# Fitting a minibinder to a bacterial thioesterase

How can a small helical protein grip an exposed β-sheet? This site on a bacterial thioesterase mixes hydrophobic side chains with threonines and charged residues, and is bordered by a helix and by loops bearing arginines and prolines. A binder has to cover nonpolar surface while leaving polar groups with partners or access to water.

Target sequence: MAALLQEERRYDVVPPQVLASMSGLAFMQAMLDGKLPAPPITRTMNFLITKVEKGYARAEAIPSFDFYNPIGSVHGGYAATLLDTVLGCSVHTTLEQGQGYTTLEFKVSLVKAITKDTGPIQAEGRVMTAGRRVATAEAHLRDASGRLLAHGTTTCLVFDLPTGSAPGKG

Starting binder sequence: SIIAEYSRRLRRMNADPDVDTGPAHGLAVRLALELVAHGNDDDALWDIVARGVQRYQLHQMYGPEEAEELMRQF

Every structure and every effect on binding described here is computed, not measured. Each variant makes replacements in the binder and is compared with the baseline, the best design so far.

## 1. V49A+F74M

What follows from trimming a helix 3 valine and making the terminal phenylalanine a methionine?

The pair is expected to enhance affinity and becomes the baseline. Position 49 loses its marginal contact with target L157, and M74 only grazes target P162, where F74 packed. These thinner contacts do not explain the gain, and neither replacement can be credited alone.

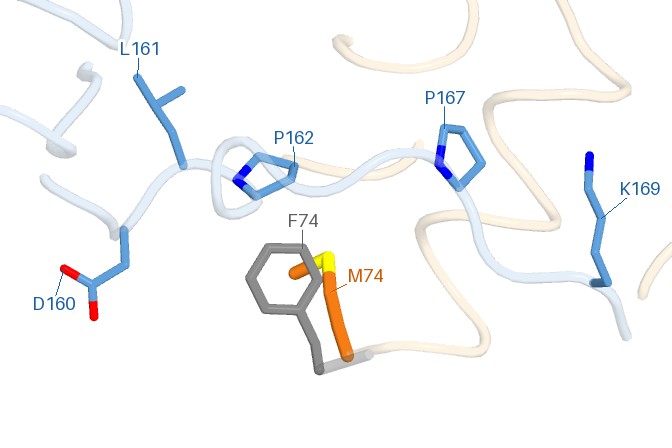
F74M near target D160, L161 and P162, with the old side chain gray, the new one orange and target residues blue. Throughout, dashed lines are the polar contacts of just the one model drawn; a bond that most other predictions lack is treated as absent in the text.

## 2. Q54E+E66V

What if helix 3 gains a negative charge while helix 4 loses one?

The modelled interaction gets weaker. E54 still lies against target F159 but lacks glutamine's hydrogen bond to the target D160 backbone, plausibly because a carboxylate cannot donate one. V66 adds only a faint touch on target P167, and its share is unresolved.

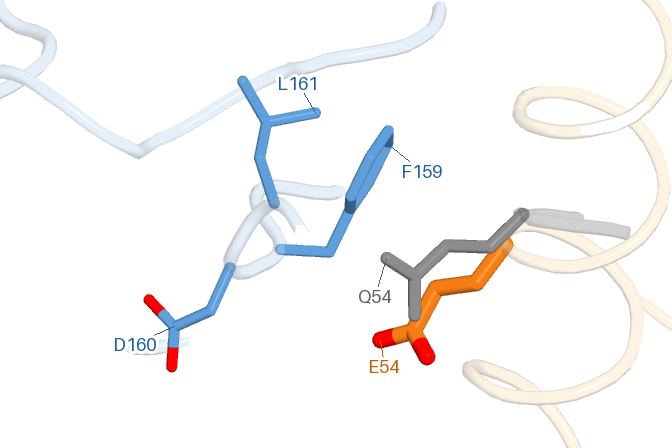
Q54E beside target F159, D160 and L161.

## 3. W46S

How does serine compare with tryptophan in helix 3?

It is expected to reduce affinity greatly. W46 spans target R133, V134 and L157, whereas serine reaches only R133, and binder D43 loses its salt bridge to that arginine. The broad indole probably supplies a hydrophobic cover that a small polar group cannot.

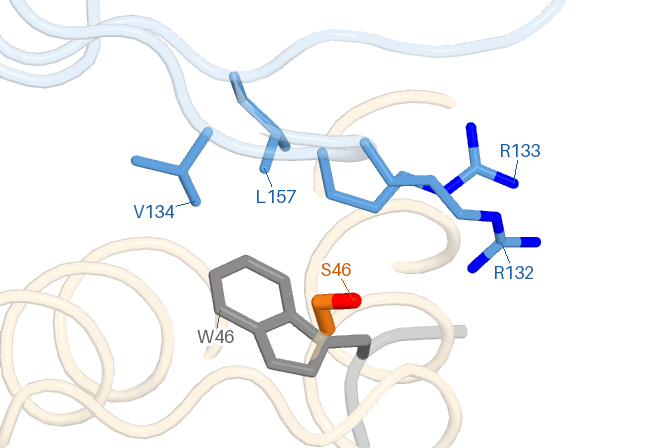
W46S with target R132, R133, V134 and L157.

## 4. V29F+M61L

What do a ring in helix 2 and a branched chain in helix 3 do together?

Predicted affinity falls. F29 keeps valine's contact with target L104 and adds T102, but L61 only brushes target P16, against which methionine rested. Leucine's shorter reach may be responsible, though the bulkier ring could also contribute.

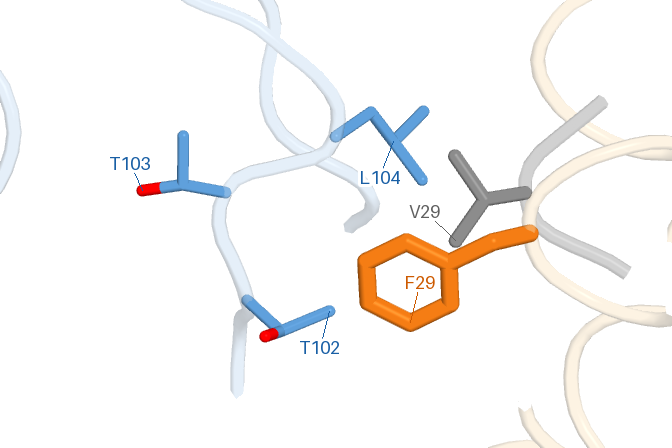
V29F beside target T102, T103 and L104.

## 5. Q54R+M74Q

How does arginine at 54 fare alongside a terminal glutamine?

The computed interaction weakens. R54 retains the contact with target F159 but not the hydrogen bond to the D160 backbone. Q74 meets target P162 more fully than methionine does, although a polar amide may be a poor partner for proline's nonpolar ring.

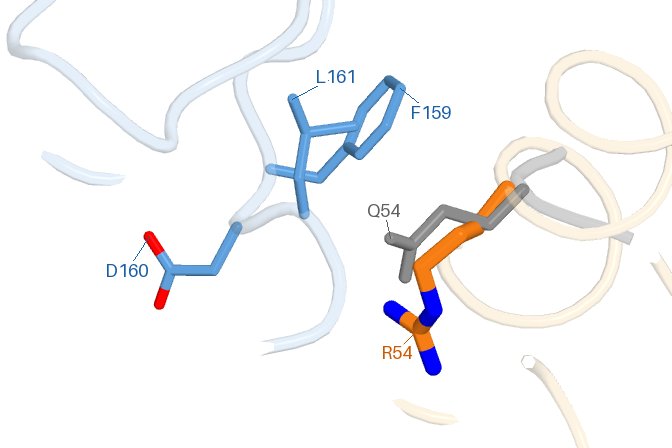
Q54R with target F159, D160 and L161.

## 6. Q54R+M74F

And if the same arginine comes with a terminal phenylalanine?

The modelled interaction gets stronger, and both replacements join V49A in the baseline. The restored F74 covers target D160, L161 and P162, where methionine skimmed only P162. R54 preserves glutamine's packing and hydrogen bond, and binder Q57 gains a bond to the target Y101 backbone. Only position 74 differs from variant 5, so phenylalanine is favored over glutamine; arginine's own contribution remains unknown.

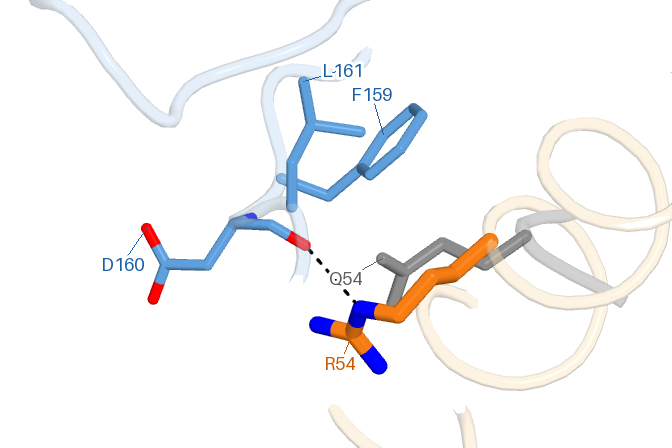
Q54R next to target F159, D160 and L161.

## 7. E66H+L70Y

What comes of placing two aromatic side chains in helix 4?

They are expected to reduce affinity. H66 settles against target P167, while Y70 keeps leucine's contacts with target P162 and A166, adds P167 and bonds to the S165 and A166 backbone. Binder Q57, however, loses its bond to target Y101. Extra contacts with a possibly mobile tail may not repay a loss at the sheet.

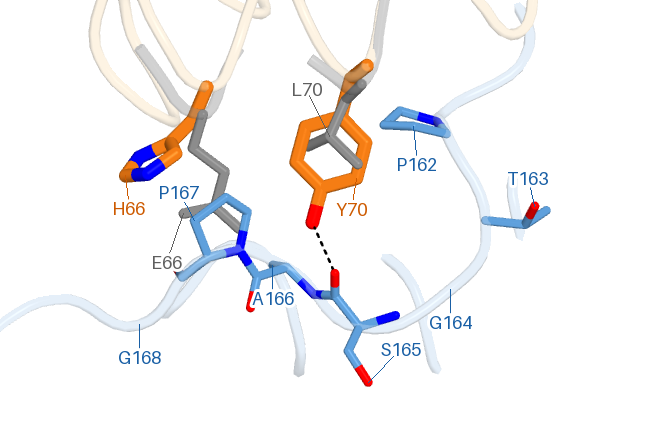
E66H+L70Y along the target loop from P162 to G168.

## 8. F74W

What does a larger ring do at the binder's terminus?

Predicted affinity drops sharply. W74 gives up phenylalanine's packing across target D160 to P162 and merely grazes D160. Binder V53, Q57 and Q73 also lose contacts, suggesting that the ring's size and shape matter for seating the surrounding interface.

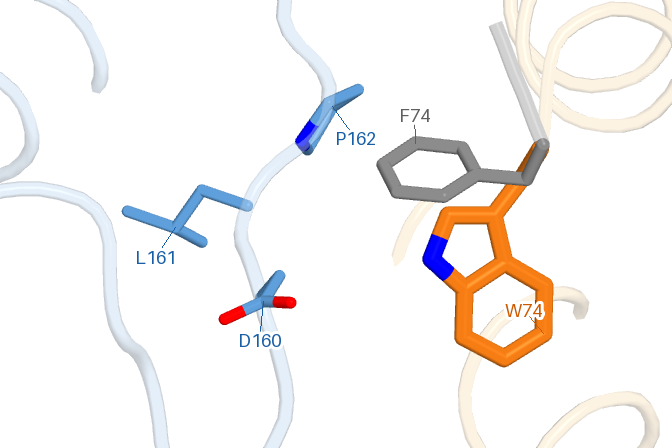
F74W with target D160, L161 and P162.

## 9. A50F+Y62I

What if helix 3 gains a ring at 50 and loses one at 62?

The modelled interaction becomes much weaker. F50 presses on target F159, which alanine scarcely reached, but I62 loses tyrosine's contact with target P16. Binder V53 parts from target T102 and F159, and binder R54 loses its hydrogen bond. Crowding at 50, lost cover at 62, or both could be responsible.

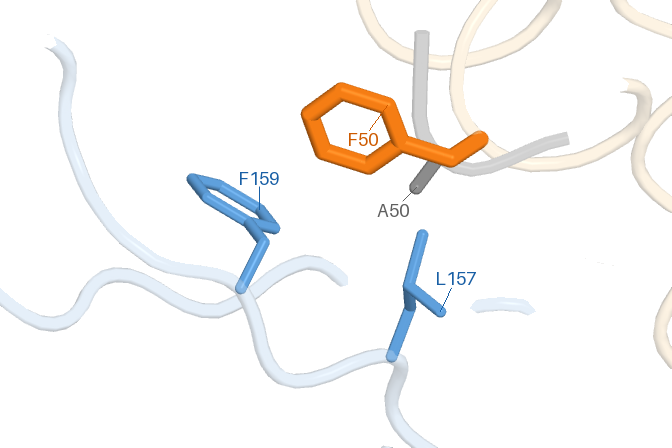
A50F beside target L157 and F159.

## 10. F74L

How does an aliphatic side chain compare with the terminal ring?

Leucine is expected to reduce affinity greatly. It retains target P162 but lets go of D160 and L161, and binder V53 and Q57 again lose contacts. In this baseline, hydrophobicity alone seems insufficient, and the flat phenyl ring probably fits the loop better.

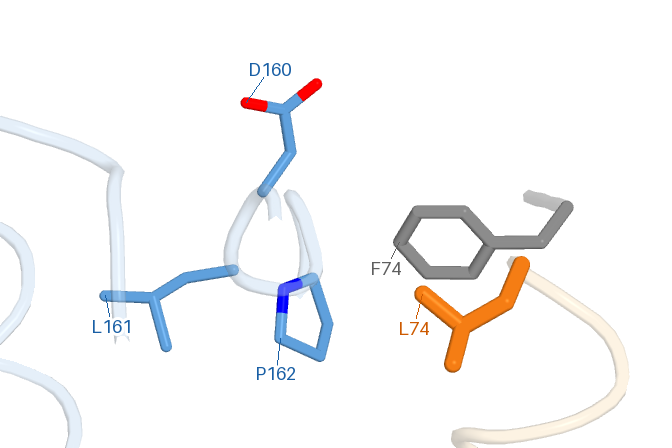
F74L with target D160, L161 and P162.

## 11. M61I+E66L

What is the effect of branched hydrophobic residues at 61 and 66?

Computed affinity falls steeply. I61 loses methionine's hold on target P16, while position 66 trades a glancing contact with target A166 for equally light ones with P167 and K169. As in variant 4, methionine's reach may matter, but neither variant isolates it.

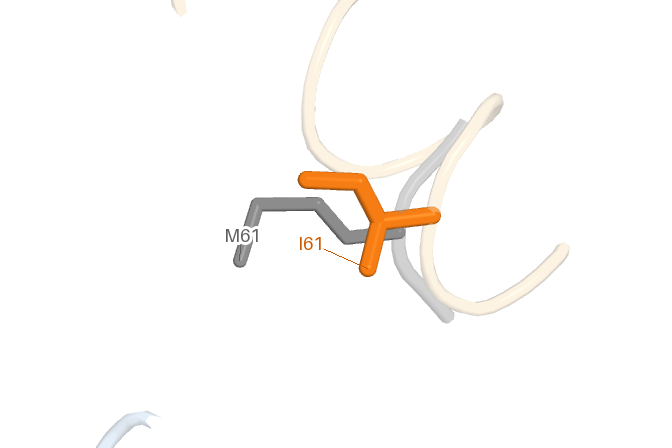
M61I, with the old binder laid onto the new pose and no target residue close enough to draw.

## 12. A50I+R54K

How does helix 3 respond to more bulk at 50 and a different cation at 54?

The pair is expected to reduce affinity substantially. I50 rests more firmly on target L157 than alanine does. K54 stays against target F159 but loses the bond to the D160 backbone, and binder Q73 leaves target P162 and T163. Lysine may lack arginine's bonding geometry, or isoleucine may displace the helix.

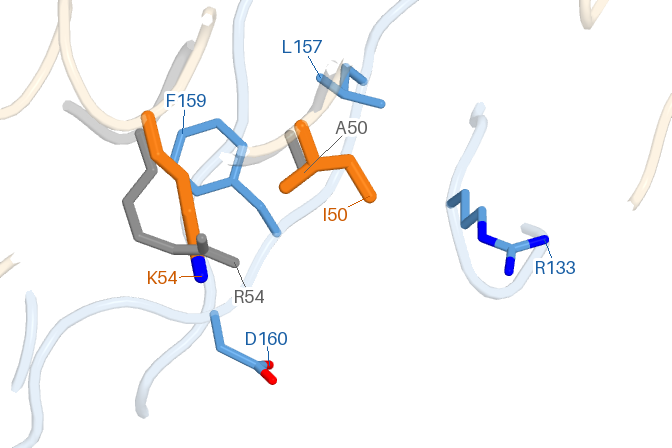
A50I+R54K with target R133, L157, F159 and D160.

## 13. L33F+L70R

What happens when one leucine becomes aromatic and another charged?

The modelled interaction gets far weaker. In the baseline, L33 lies against target L104 and E105, and L70 against target P162 and A166. The variant cannot be placed reliably on the target, so crowding at 33 or a misplaced charge at 70 remains conjecture.

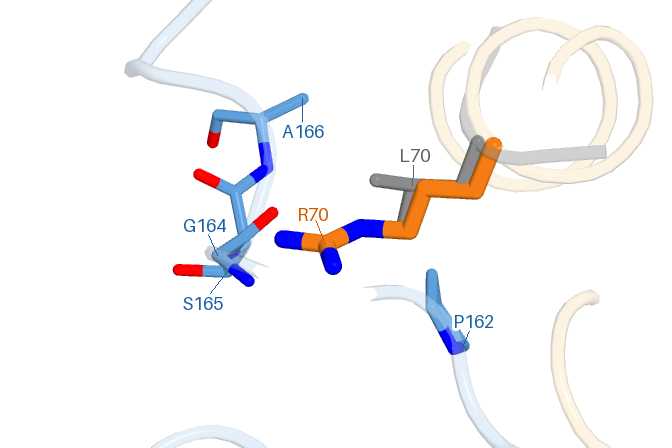
L70R, with the variant laid onto the earlier design's pose, near target P162, G164, S165 and A166.

## 14. E66N

Does neutralizing this helix 4 glutamate matter?

Predicted affinity is essentially unchanged, and the baseline keeps E66. A faint contact with target A166 gives way to one with P167, consistent with a peripheral position whose charge contributes little.

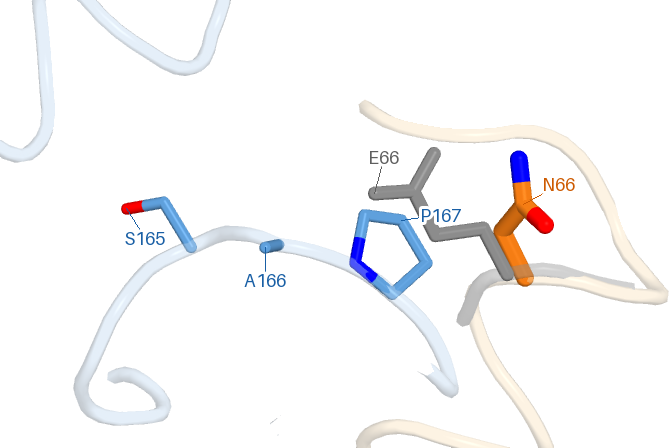
E66N near target S165, A166 and P167.

## 15. A50E+F74M

How does an acid at 50 combine with a terminal methionine?

A large loss of affinity is predicted. Unlike alanine, E50 forms a salt bridge with target R133 and sits against F159, but M74 holds none of phenylalanine's loop contacts. An exposed ion pair may not repay that packing. Since F74M accompanied a gain in variant 1, it cannot simply be blamed alone.

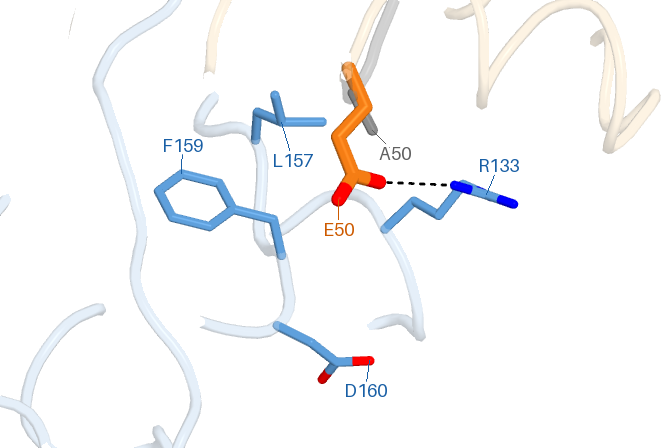
A50E with target R133, L157, F159 and D160.

## 16. V53A

What does shortening a valine in the middle of helix 3 do?

It is expected to enhance affinity and is carried forward. Valine contacted target T102, L157 and F159; alanine keeps only F159, while binder H25 gains a hydrogen bond to target T102. The smaller side chain may let the helices settle better on the sheet, and alanine also favors helix formation.

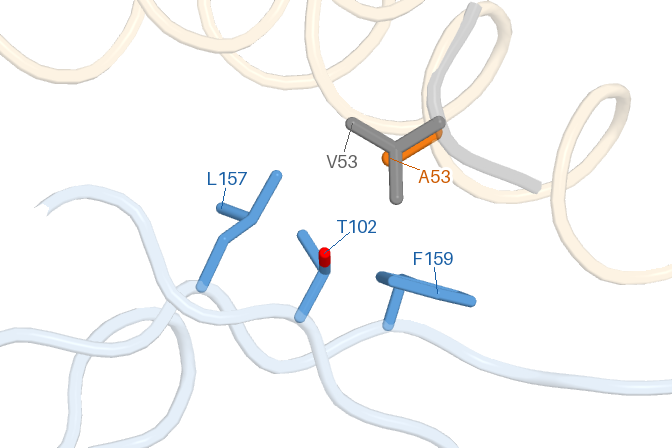
V53A beside target T102, L157 and F159.

## What this target asks of a binder

The best design is variant 16, which carries V49A+V53A+Q54R relative to the start. Its modelled interaction is far stronger than the starting design's, and its interface is predicted with confidence.

Final binder sequence: SIIAEYSRRLRRMNADPDVDTGPAHGLAVRLALELVAHGNDDDALWDIAARGARRYQLHQMYGPEEAEELMRQF

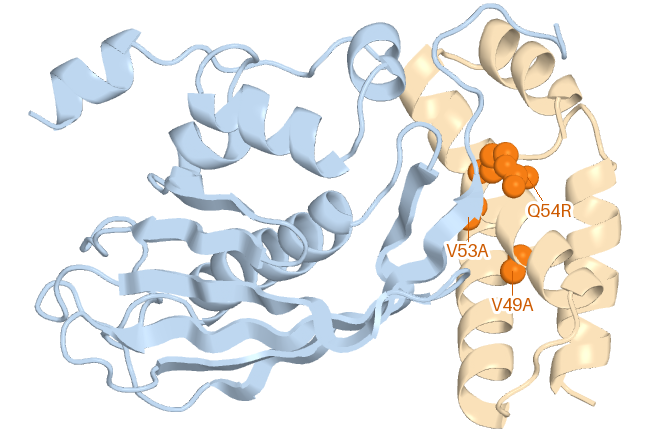
The final complex, with the target pale blue, the binder pale orange and the side chains that differ from the start as orange spheres.

The predictions favor hydrophobic cover across the sheet: binder V29, A32 and L33 around target L104, and a broad tryptophan at 46 over target R133, V134 and L157. Against target F159, binder position 53 does better as alanine than as valine. At the edges, the favored design rests M61 and Y62 on target P16, and L58, L70 and F74 on target P162, with phenylalanine clearly preferred to leucine or tryptophan at 74.

The favored polar contacts pair acidic binder D43 with target R132 and R133, and binder H25 with target T102. Binder R54 and Q57, both able to donate hydrogen bonds, reach the target backbone at D160 and Y101, respectively.

The predictions argue against a small polar residue at 46. More tentatively, because these replacements came in pairs, they disfavor enlarging A50, branching at 61, glutamate or lysine at 54, and rings at 29 or 33. Throughout, they appear to reward fit more than added contacts.